The target is histidyl-tRNA synthetase from Bacilli, the enzyme that attaches histidine to its tRNA; the sequence here may be just one domain. The site combines helices with neighbouring loops, and the binder is a 69-residue miniprotein that meets it with two helices.

Target sequence: MLALEEEGIELDIEENLDLFIVTMGDQADRYAVKLLNHLRHNGIKADKDYLQRKIKGQMKQADRLGAKFTIVIGDQELENNKIDVKNMTTGESETIELDALVEYFKK

Starting binder: DDEEEEEILYYIIRIAHRIIDKIFNKIEEEIKKKGNKKLFKKFKILKEYLYEIFLKFTKELIKKIKKRR

A model of the two together, with the target as the first chain:
């Protein structure tokens, strides 16, 4: 436990996420795993569902983990390079390009 | 039971992915410090393969647990 923190490696399992990624389909799952690495490299606390739950179940998990924002990625979003970022507190959504996610959270 | 087992599995997979991300990010930082462009490109390719394996492994594991029920 303490030895890992001395080595400068933190196992940060936080319940308060910045972003929860809801996925629809195998292509979205493959994209989301790589997207999580990119987001986390930029200091954004993100996660996804790994249990192949339906969208409603994934949204419930996002709530349980305390996610501030959600996105839904399916084949259409990948092809169009566009997603809606939903603010879980206000219920408001904003359409952005997928590759603008890091900049969205840095503003 | 099945619900408890799924939550434990989810927790383990989340931890595993976060650990893998932290390790990959740290390795990339060290490679960048050394300025080895060839090694950096090779590591990016390896990282892509390992993420594909990770995702396939998690999906196969979940299929096994669901069939076991």
């Amino acid at each position: 436990m303490l030895a890992l923190e001395e080595e400068g490696i933190e196992l940060d399992i936080e319940e308060n996420l910045d972003l929860f990624i809801v996925t629809m389909g195998d292509q979205a799952d493959r994209y989301a795993v790589k997207l999580l690495n990119h987001l986390r490299h930029n200091g954004i606390k993100a996660d996804k569902d790994y249990l192949q739950r339906k969208i409603k179940g994934q949204m419930k998990q996002a709530d349980r983990l305390g996610a501030k924002f959600t996105i839904v990625i399916g084949d259409q979003e990948l092809e169009n390079n566009k997603i809606d970022v939903k603010n879980m507190t206000t219920g408001e959504s904003e359409t952005i390009e997928l590759d603008a996610l890091v900049e969205y959270f840095k503003k | 039971d099945d619900e408890e087992e799924e939550e434990i599995l989810y927790y383990i997979i989340r931890i595993a992915h976060r650990i893998i991300d932290k390790i990959f990010n740290k390795i990339e930082e060290e490679i960048k410090k050394k300025g080895n462009k060839k090694l950096f490109k090779k590591f990016k390719i390896l990282k892509e393969y390992l993420y594909e394996i990770f995702l396939k492994f998690t999906k196969e594991l979940i299929k096994k647990i669901k069939k076991r029920r």

Every structure and outcome below is computed, not measured. Each variant is compared with the incumbent, the best design so far, and mutations are kept only when the variant replaces it. Target residues are always marked as such; all others are the binder's.

Q: Is Ile15Val with Glu52Trp a predicted upgrade over the starting design?

A: No, it's a sideways move. On the first helix, the shorter Val15 only grazes target Leu11 and Ile13, where isoleucine rested against the latter. On the second, Trp52 lies against target Arg30 as glutamate did, so its bulk finds no new partner.

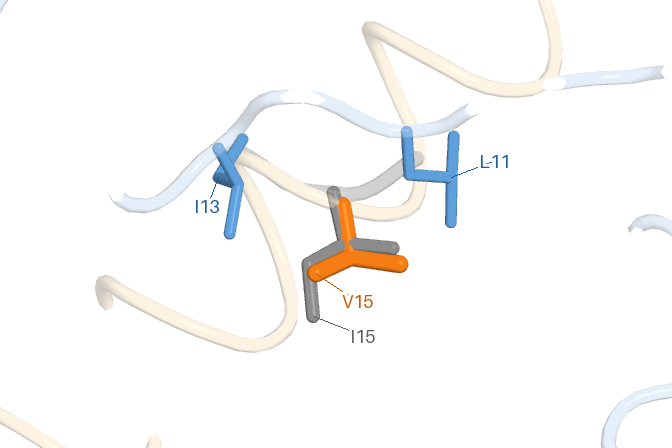
Ile15Val beside target Leu11 and Ile13, with the old side chain gray, the new one orange and target residues blue. Here and below, any dashes link polar atoms that lie close in one sampled model; the text counts only contacts that most of the models share.

Q: Is Leu55His predicted to be favourable or unfavourable for binding?

A: Neither; it looks neutral. Leucine on the second helix covers target Asp29, Arg30 and Val33. Histidine gives up the valine but hydrogen-bonds to target Asp26, while Lys59 loses its salt bridge to target Asp29. The gains and losses may cancel.

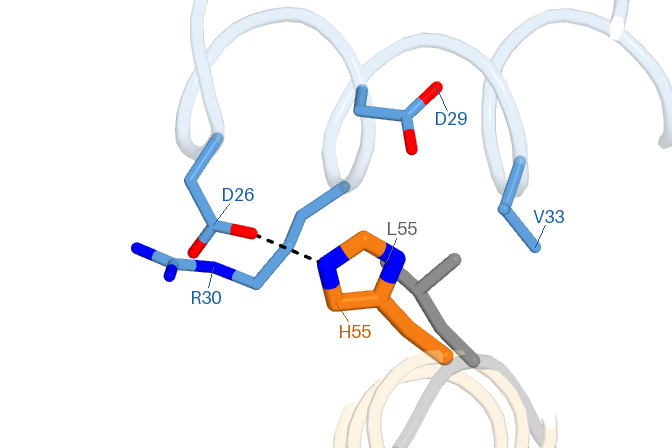
Leu55His with target Asp26, Asp29, Arg30 and Val33.

Q: Is the Glu28Pro, Glu52Asp variant predicted to be the better binder?

A: No, it's predicted comparable. Position 28 loses a faint contact with target His41, and the shorter Asp52 hardly reaches target Arg30. Both contacts seem dispensable, and even proline in the first helix is tolerated here.

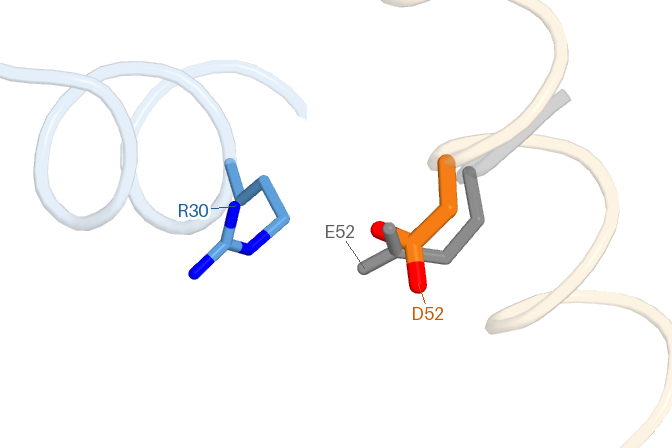
Glu52Asp with target Arg30.

Q: With Tyr10His and Leu55Tyr, would the modelled complex be more or less stable?

A: About equally stable. His10 keeps tyrosine's contacts with the target's Asp49–Leu51 loop, loses target Gln61, and moves its backbone hydrogen bond from target Lys48 to Tyr50. Tyr55 trades target Val33 for hydrogen bonds to target Asp26. Polar rings appear workable at both positions.

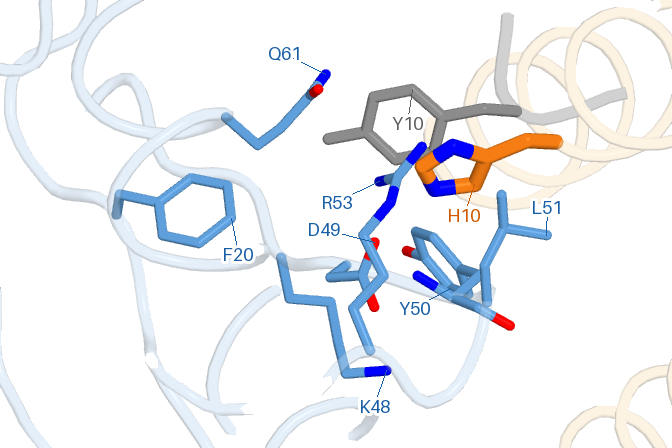
Tyr10His with target Lys48, Asp49, Tyr50, Leu51 and Gln61.

Q: Is Glu48Gln a predicted upgrade over the incumbent?

A: No, the model sees a sideways move. Glutamine on the second helix still touches target Lys34 but, being uncharged, loses the salt bridge. That charge pair apparently adds little.

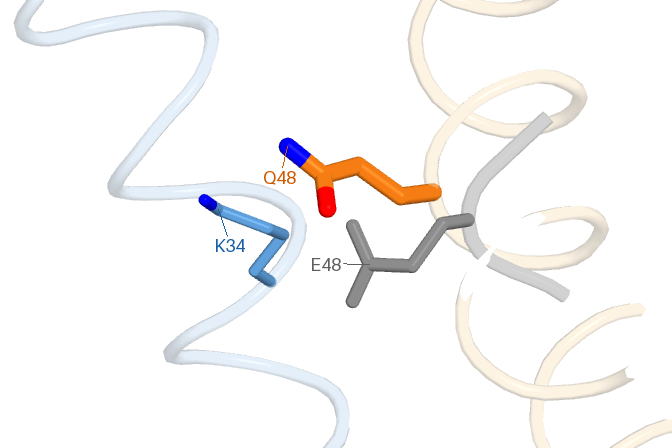
Glu48Gln with target Lys34.

Q: Are Lys32Arg and Lys66Arg together favourable or unfavourable in the prediction?

A: Favourable, and this variant becomes the incumbent. Near the second helix's end, Arg66 hydrogen-bonds to the backbone of target Leu51, a residue that lysine only brushed. Glu52 also gains a salt bridge to target Arg30. Position 32 has no lasting contact either way, so arginine's reach at 66 is the likelier cause, though neither mutation is tested alone.

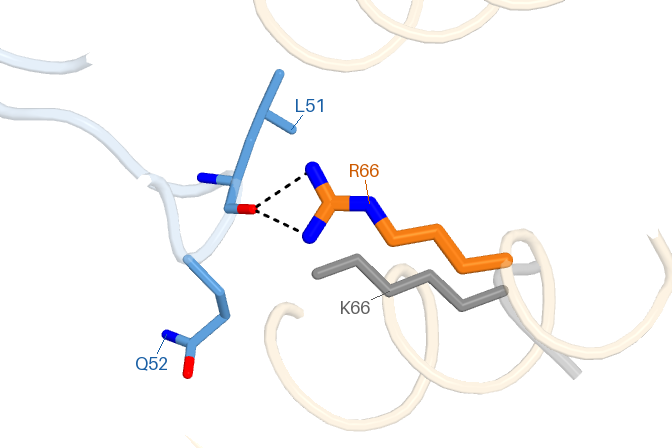
Lys66Arg with target Leu51 and Gln52.

Q: Is the Leu55Phe, Arg66Asp variant predicted to bind better?

A: No, it's predicted far worse. Phe55 shifts from target Val33 toward Asp26, without the hydrogen bonding that histidine and tyrosine offered. Asp66, short and unable to donate a side-chain hydrogen bond, loses target Leu51. Since other rings are tolerated at 55, suspicion leans toward Asp66.

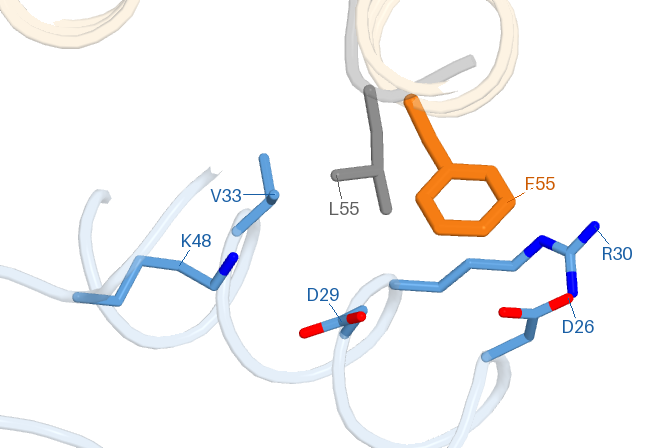
Leu55Phe with target Asp26, Asp29, Arg30 and Val33.

Q: Would Glu6Gln and Lys59Met make the computed complex more or less stable?

A: Much less stable. Position 6 skims target Leu51 before and after. Met59 stays against target Asp29 but cannot form lysine's salt bridges to target Asp26 and Asp29. Leaving this acidic patch without its positive partner probably explains the drop.

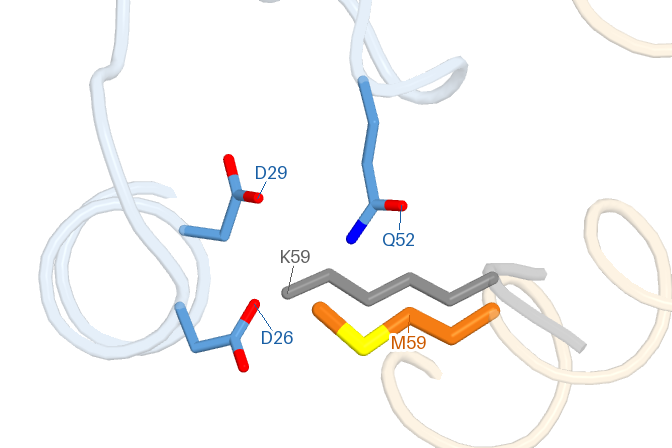
Lys59Met with target Asp26, Asp29 and Gln52.

Q: Is Ile15Asn a predicted upgrade for binding?

A: No, it's a sideways move. In this incumbent, Ile15 has no persistent target contact, and asparagine makes none. Arg18 loses a salt bridge to target Asp12 and Arg14 leaves target Leu65, with no evident cost.

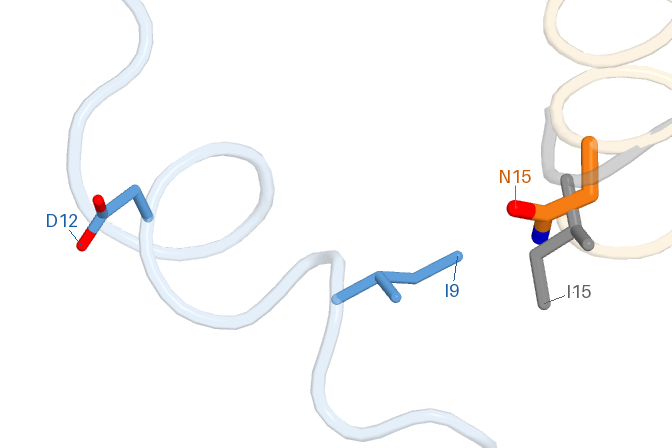
Ile15Asn with target Ile9 and Asp12.

Q: Does the model find His17Tyr favourable or unfavourable for binding?

A: Favourable, so Tyr17 joins the incumbent. Histidine, midway along the first helix, touches target Val33, Leu36 and Tyr50 and hydrogen-bonds to the last. Tyrosine keeps only the packing against target Tyr50, so local contacts don't explain the gain. It may come from farther away, where Glu3 now pairs with target Lys60 and Glu7 hydrogen-bonds to target Gln61.

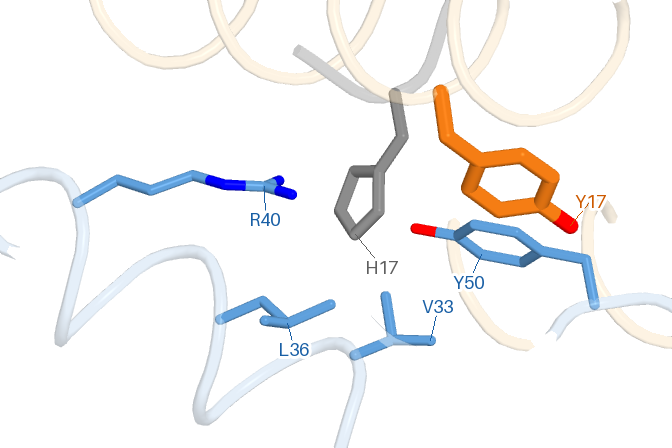
His17Tyr with target Val33, Leu36, Arg40 and Tyr50.

Q: Is the Ile62Trp variant predicted to be the better binder?

A: No, it's predicted far worse. Both side chains meet target Leu51 from the second helix. With tryptophan, however, Glu7 loses its salt bridge to target Arg53 (which Glu6 picks up), Tyr11 leaves target Ile13, and Asn25 loses its hydrogen bond to target Asn37. Such scattered changes suggest that the large ring unsettles the binder's seating.

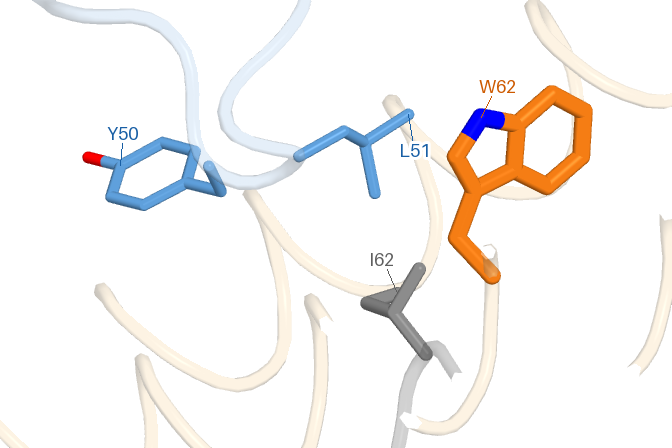
Ile62Trp with target Tyr50 and Leu51.

Q: With Glu6Ala and Thr58Gln, is the complex expected to be more or less stable?

A: Less stable. The small Ala6 loses most of glutamate's contact with target Leu51. Gln58 reaches farther than threonine, meeting target Tyr50 and hydrogen-bonding to its backbone. Meanwhile Glu7 loses its links to target Arg53 and Gln61, which may outweigh the new bond.

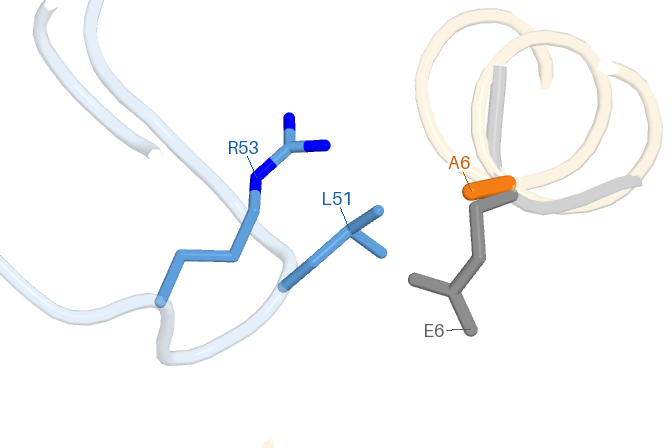
Glu6Ala with target Leu51 and Arg53.

Q: Is Arg18Ile with Glu48Asp a predicted upgrade over the incumbent?

A: Yes, it's an upgrade, and both mutations carry forward. Arg18 pairs with target Asp12 but also sits close to the positive target Arg40. Isoleucine gives up the salt bridge and removes that repulsion, touching its neighbours only lightly. Asp48 meets target Lys34 as glutamate did. Charge relief is a plausible reason, although the mutations aren't separated.

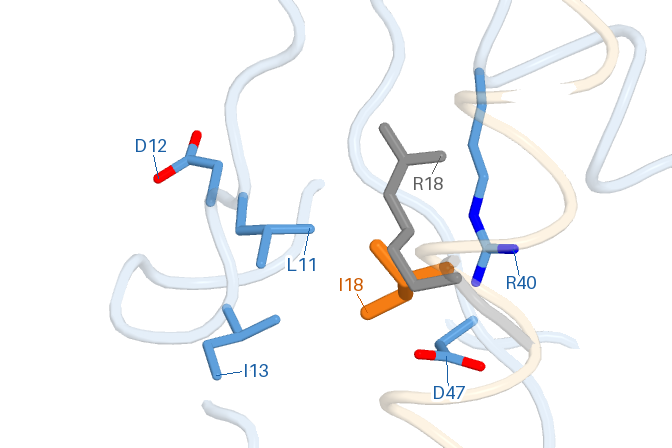
Arg18Ile with target Leu11, Asp12, Ile13, Arg40 and Asp47.

Q: Are Glu3Asp and Ile19Leu predicted to be favourable or unfavourable?

A: Neither; they look neutral. Asp3 drops a marginal contact with target Arg64, and position 19 exchanges target Leu4 for target Ile9. One hydrophobic contact seems to serve as well as the other.

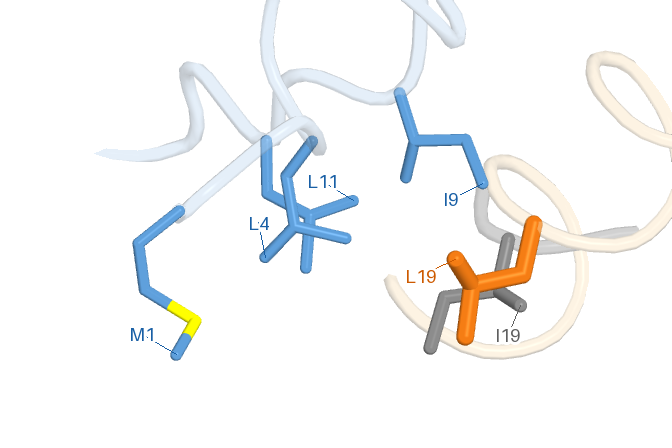
Ile19Leu with target Leu4, Ile9 and Leu11.

Q: Is the Lys47Pro, Leu55Glu variant predicted to bind better?

A: No, it's predicted far worse. Pro47 loses lysine's hydrogen bond to target Asn37 and may distort the second helix. Glu55 forms a salt bridge with target Arg30 but brings negative charge close to target Asp26 and Asp29. Either mutation could be responsible.

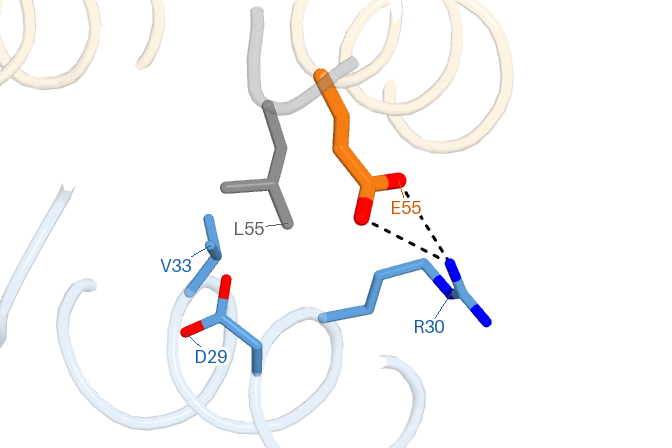
Leu55Glu with target Asp29, Arg30 and Val33.

Q: Would Tyr17His and Tyr51Leu make the modelled complex more or less stable?

A: More stable, giving a new incumbent. The restored His17 regains target Leu36 and the hydrogen bond to target Tyr50. Binder Leu51 lacks tyrosine's hydrogen bond to target Asn37, but lies against target Val33, Lys34 and Asn37, and Asp21 now hydrogen-bonds to that asparagine. Since tyrosine beat histidine at 17 earlier, the benefit may come from the leucine or from the combination.

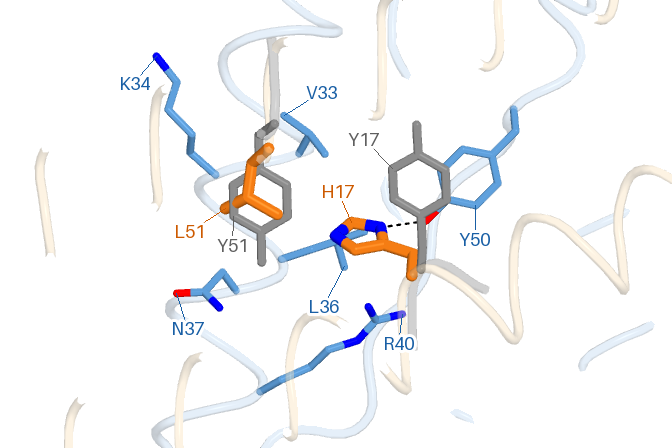
Tyr17His and Tyr51Leu with target Val33, Lys34, Leu36, Asn37, Arg40 and Tyr50.

Q: Is Tyr10Val with Ile62Leu a predicted upgrade for binding?

A: No, it's a downgrade. Tyr10 spans the target's Asp49–Leu51 loop, Gln61 and Leu65, and hydrogen-bonds to the backbone of target Lys48. Valine reaches only target Tyr50 and Leu51. Leu62 keeps target Leu51 and adds target Gln52, so the missing ring at 10 is the likelier cause.

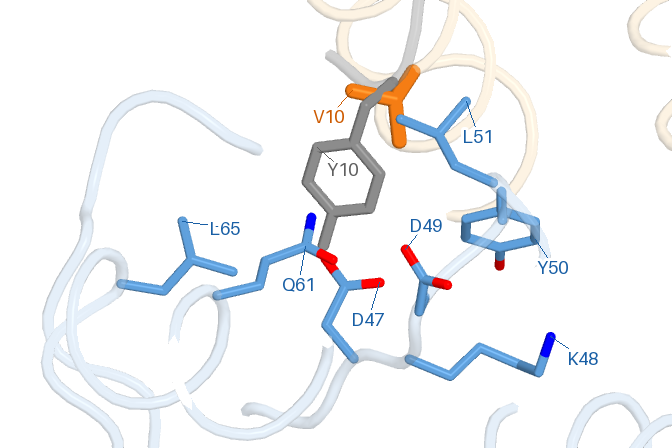
Tyr10Val with target Lys48, Asp49, Tyr50, Leu51, Gln61 and Leu65.

The best design overall is the incumbent produced by Tyr17His and Tyr51Leu. It differs from the start by Arg18Ile, Lys32Arg, Glu48Asp, Tyr51Leu and Lys66Arg, and is predicted to bind far better, with a confidently modelled interface.

Final binder: DDEEEEEILYYIIRIAHIIIDKIFNKIEEEIRKKGNKKLFKKFKILKDYLLEIFLKFTKELIKKIRKRR

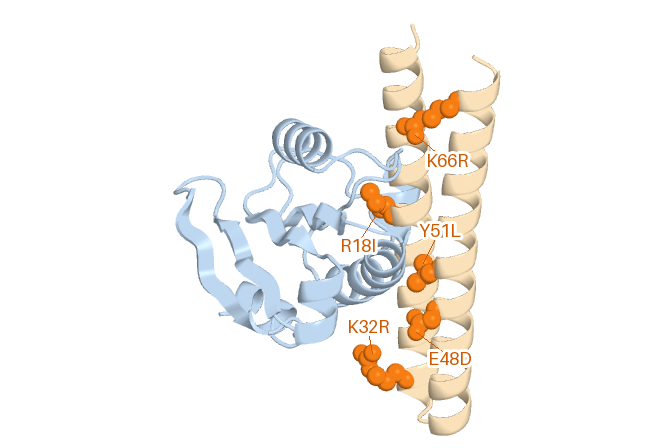
The whole final complex, with the target pale blue, the binder pale orange and side chains that differ from the start as orange spheres.

The predictions favour a binder that covers the target's Lys48–Leu51 loop with a hydrogen-bonding ring at 10, a medium aliphatic side chain at 62 and arginine at 66. Against the target helix bearing Val33, they favour His17 together with Leu51, while position 55 accepts leucine or a polar ring. Asp21, Asn25 and Lys47 supply polar partners for target Asn37 in the best design, though none is tested alone. Charges should suit their surroundings: Lys59 facing target Asp26 and Asp29, Glu7 facing target Arg53, and an uncharged residue at 18 beside target Arg40.

The clearest thing to avoid is tryptophan at 62. Paired mutations also warn against a small side chain at 10, losing the positive charge at 59, an acid at 55 or 66, proline at 47, and Ala6 with Gln58.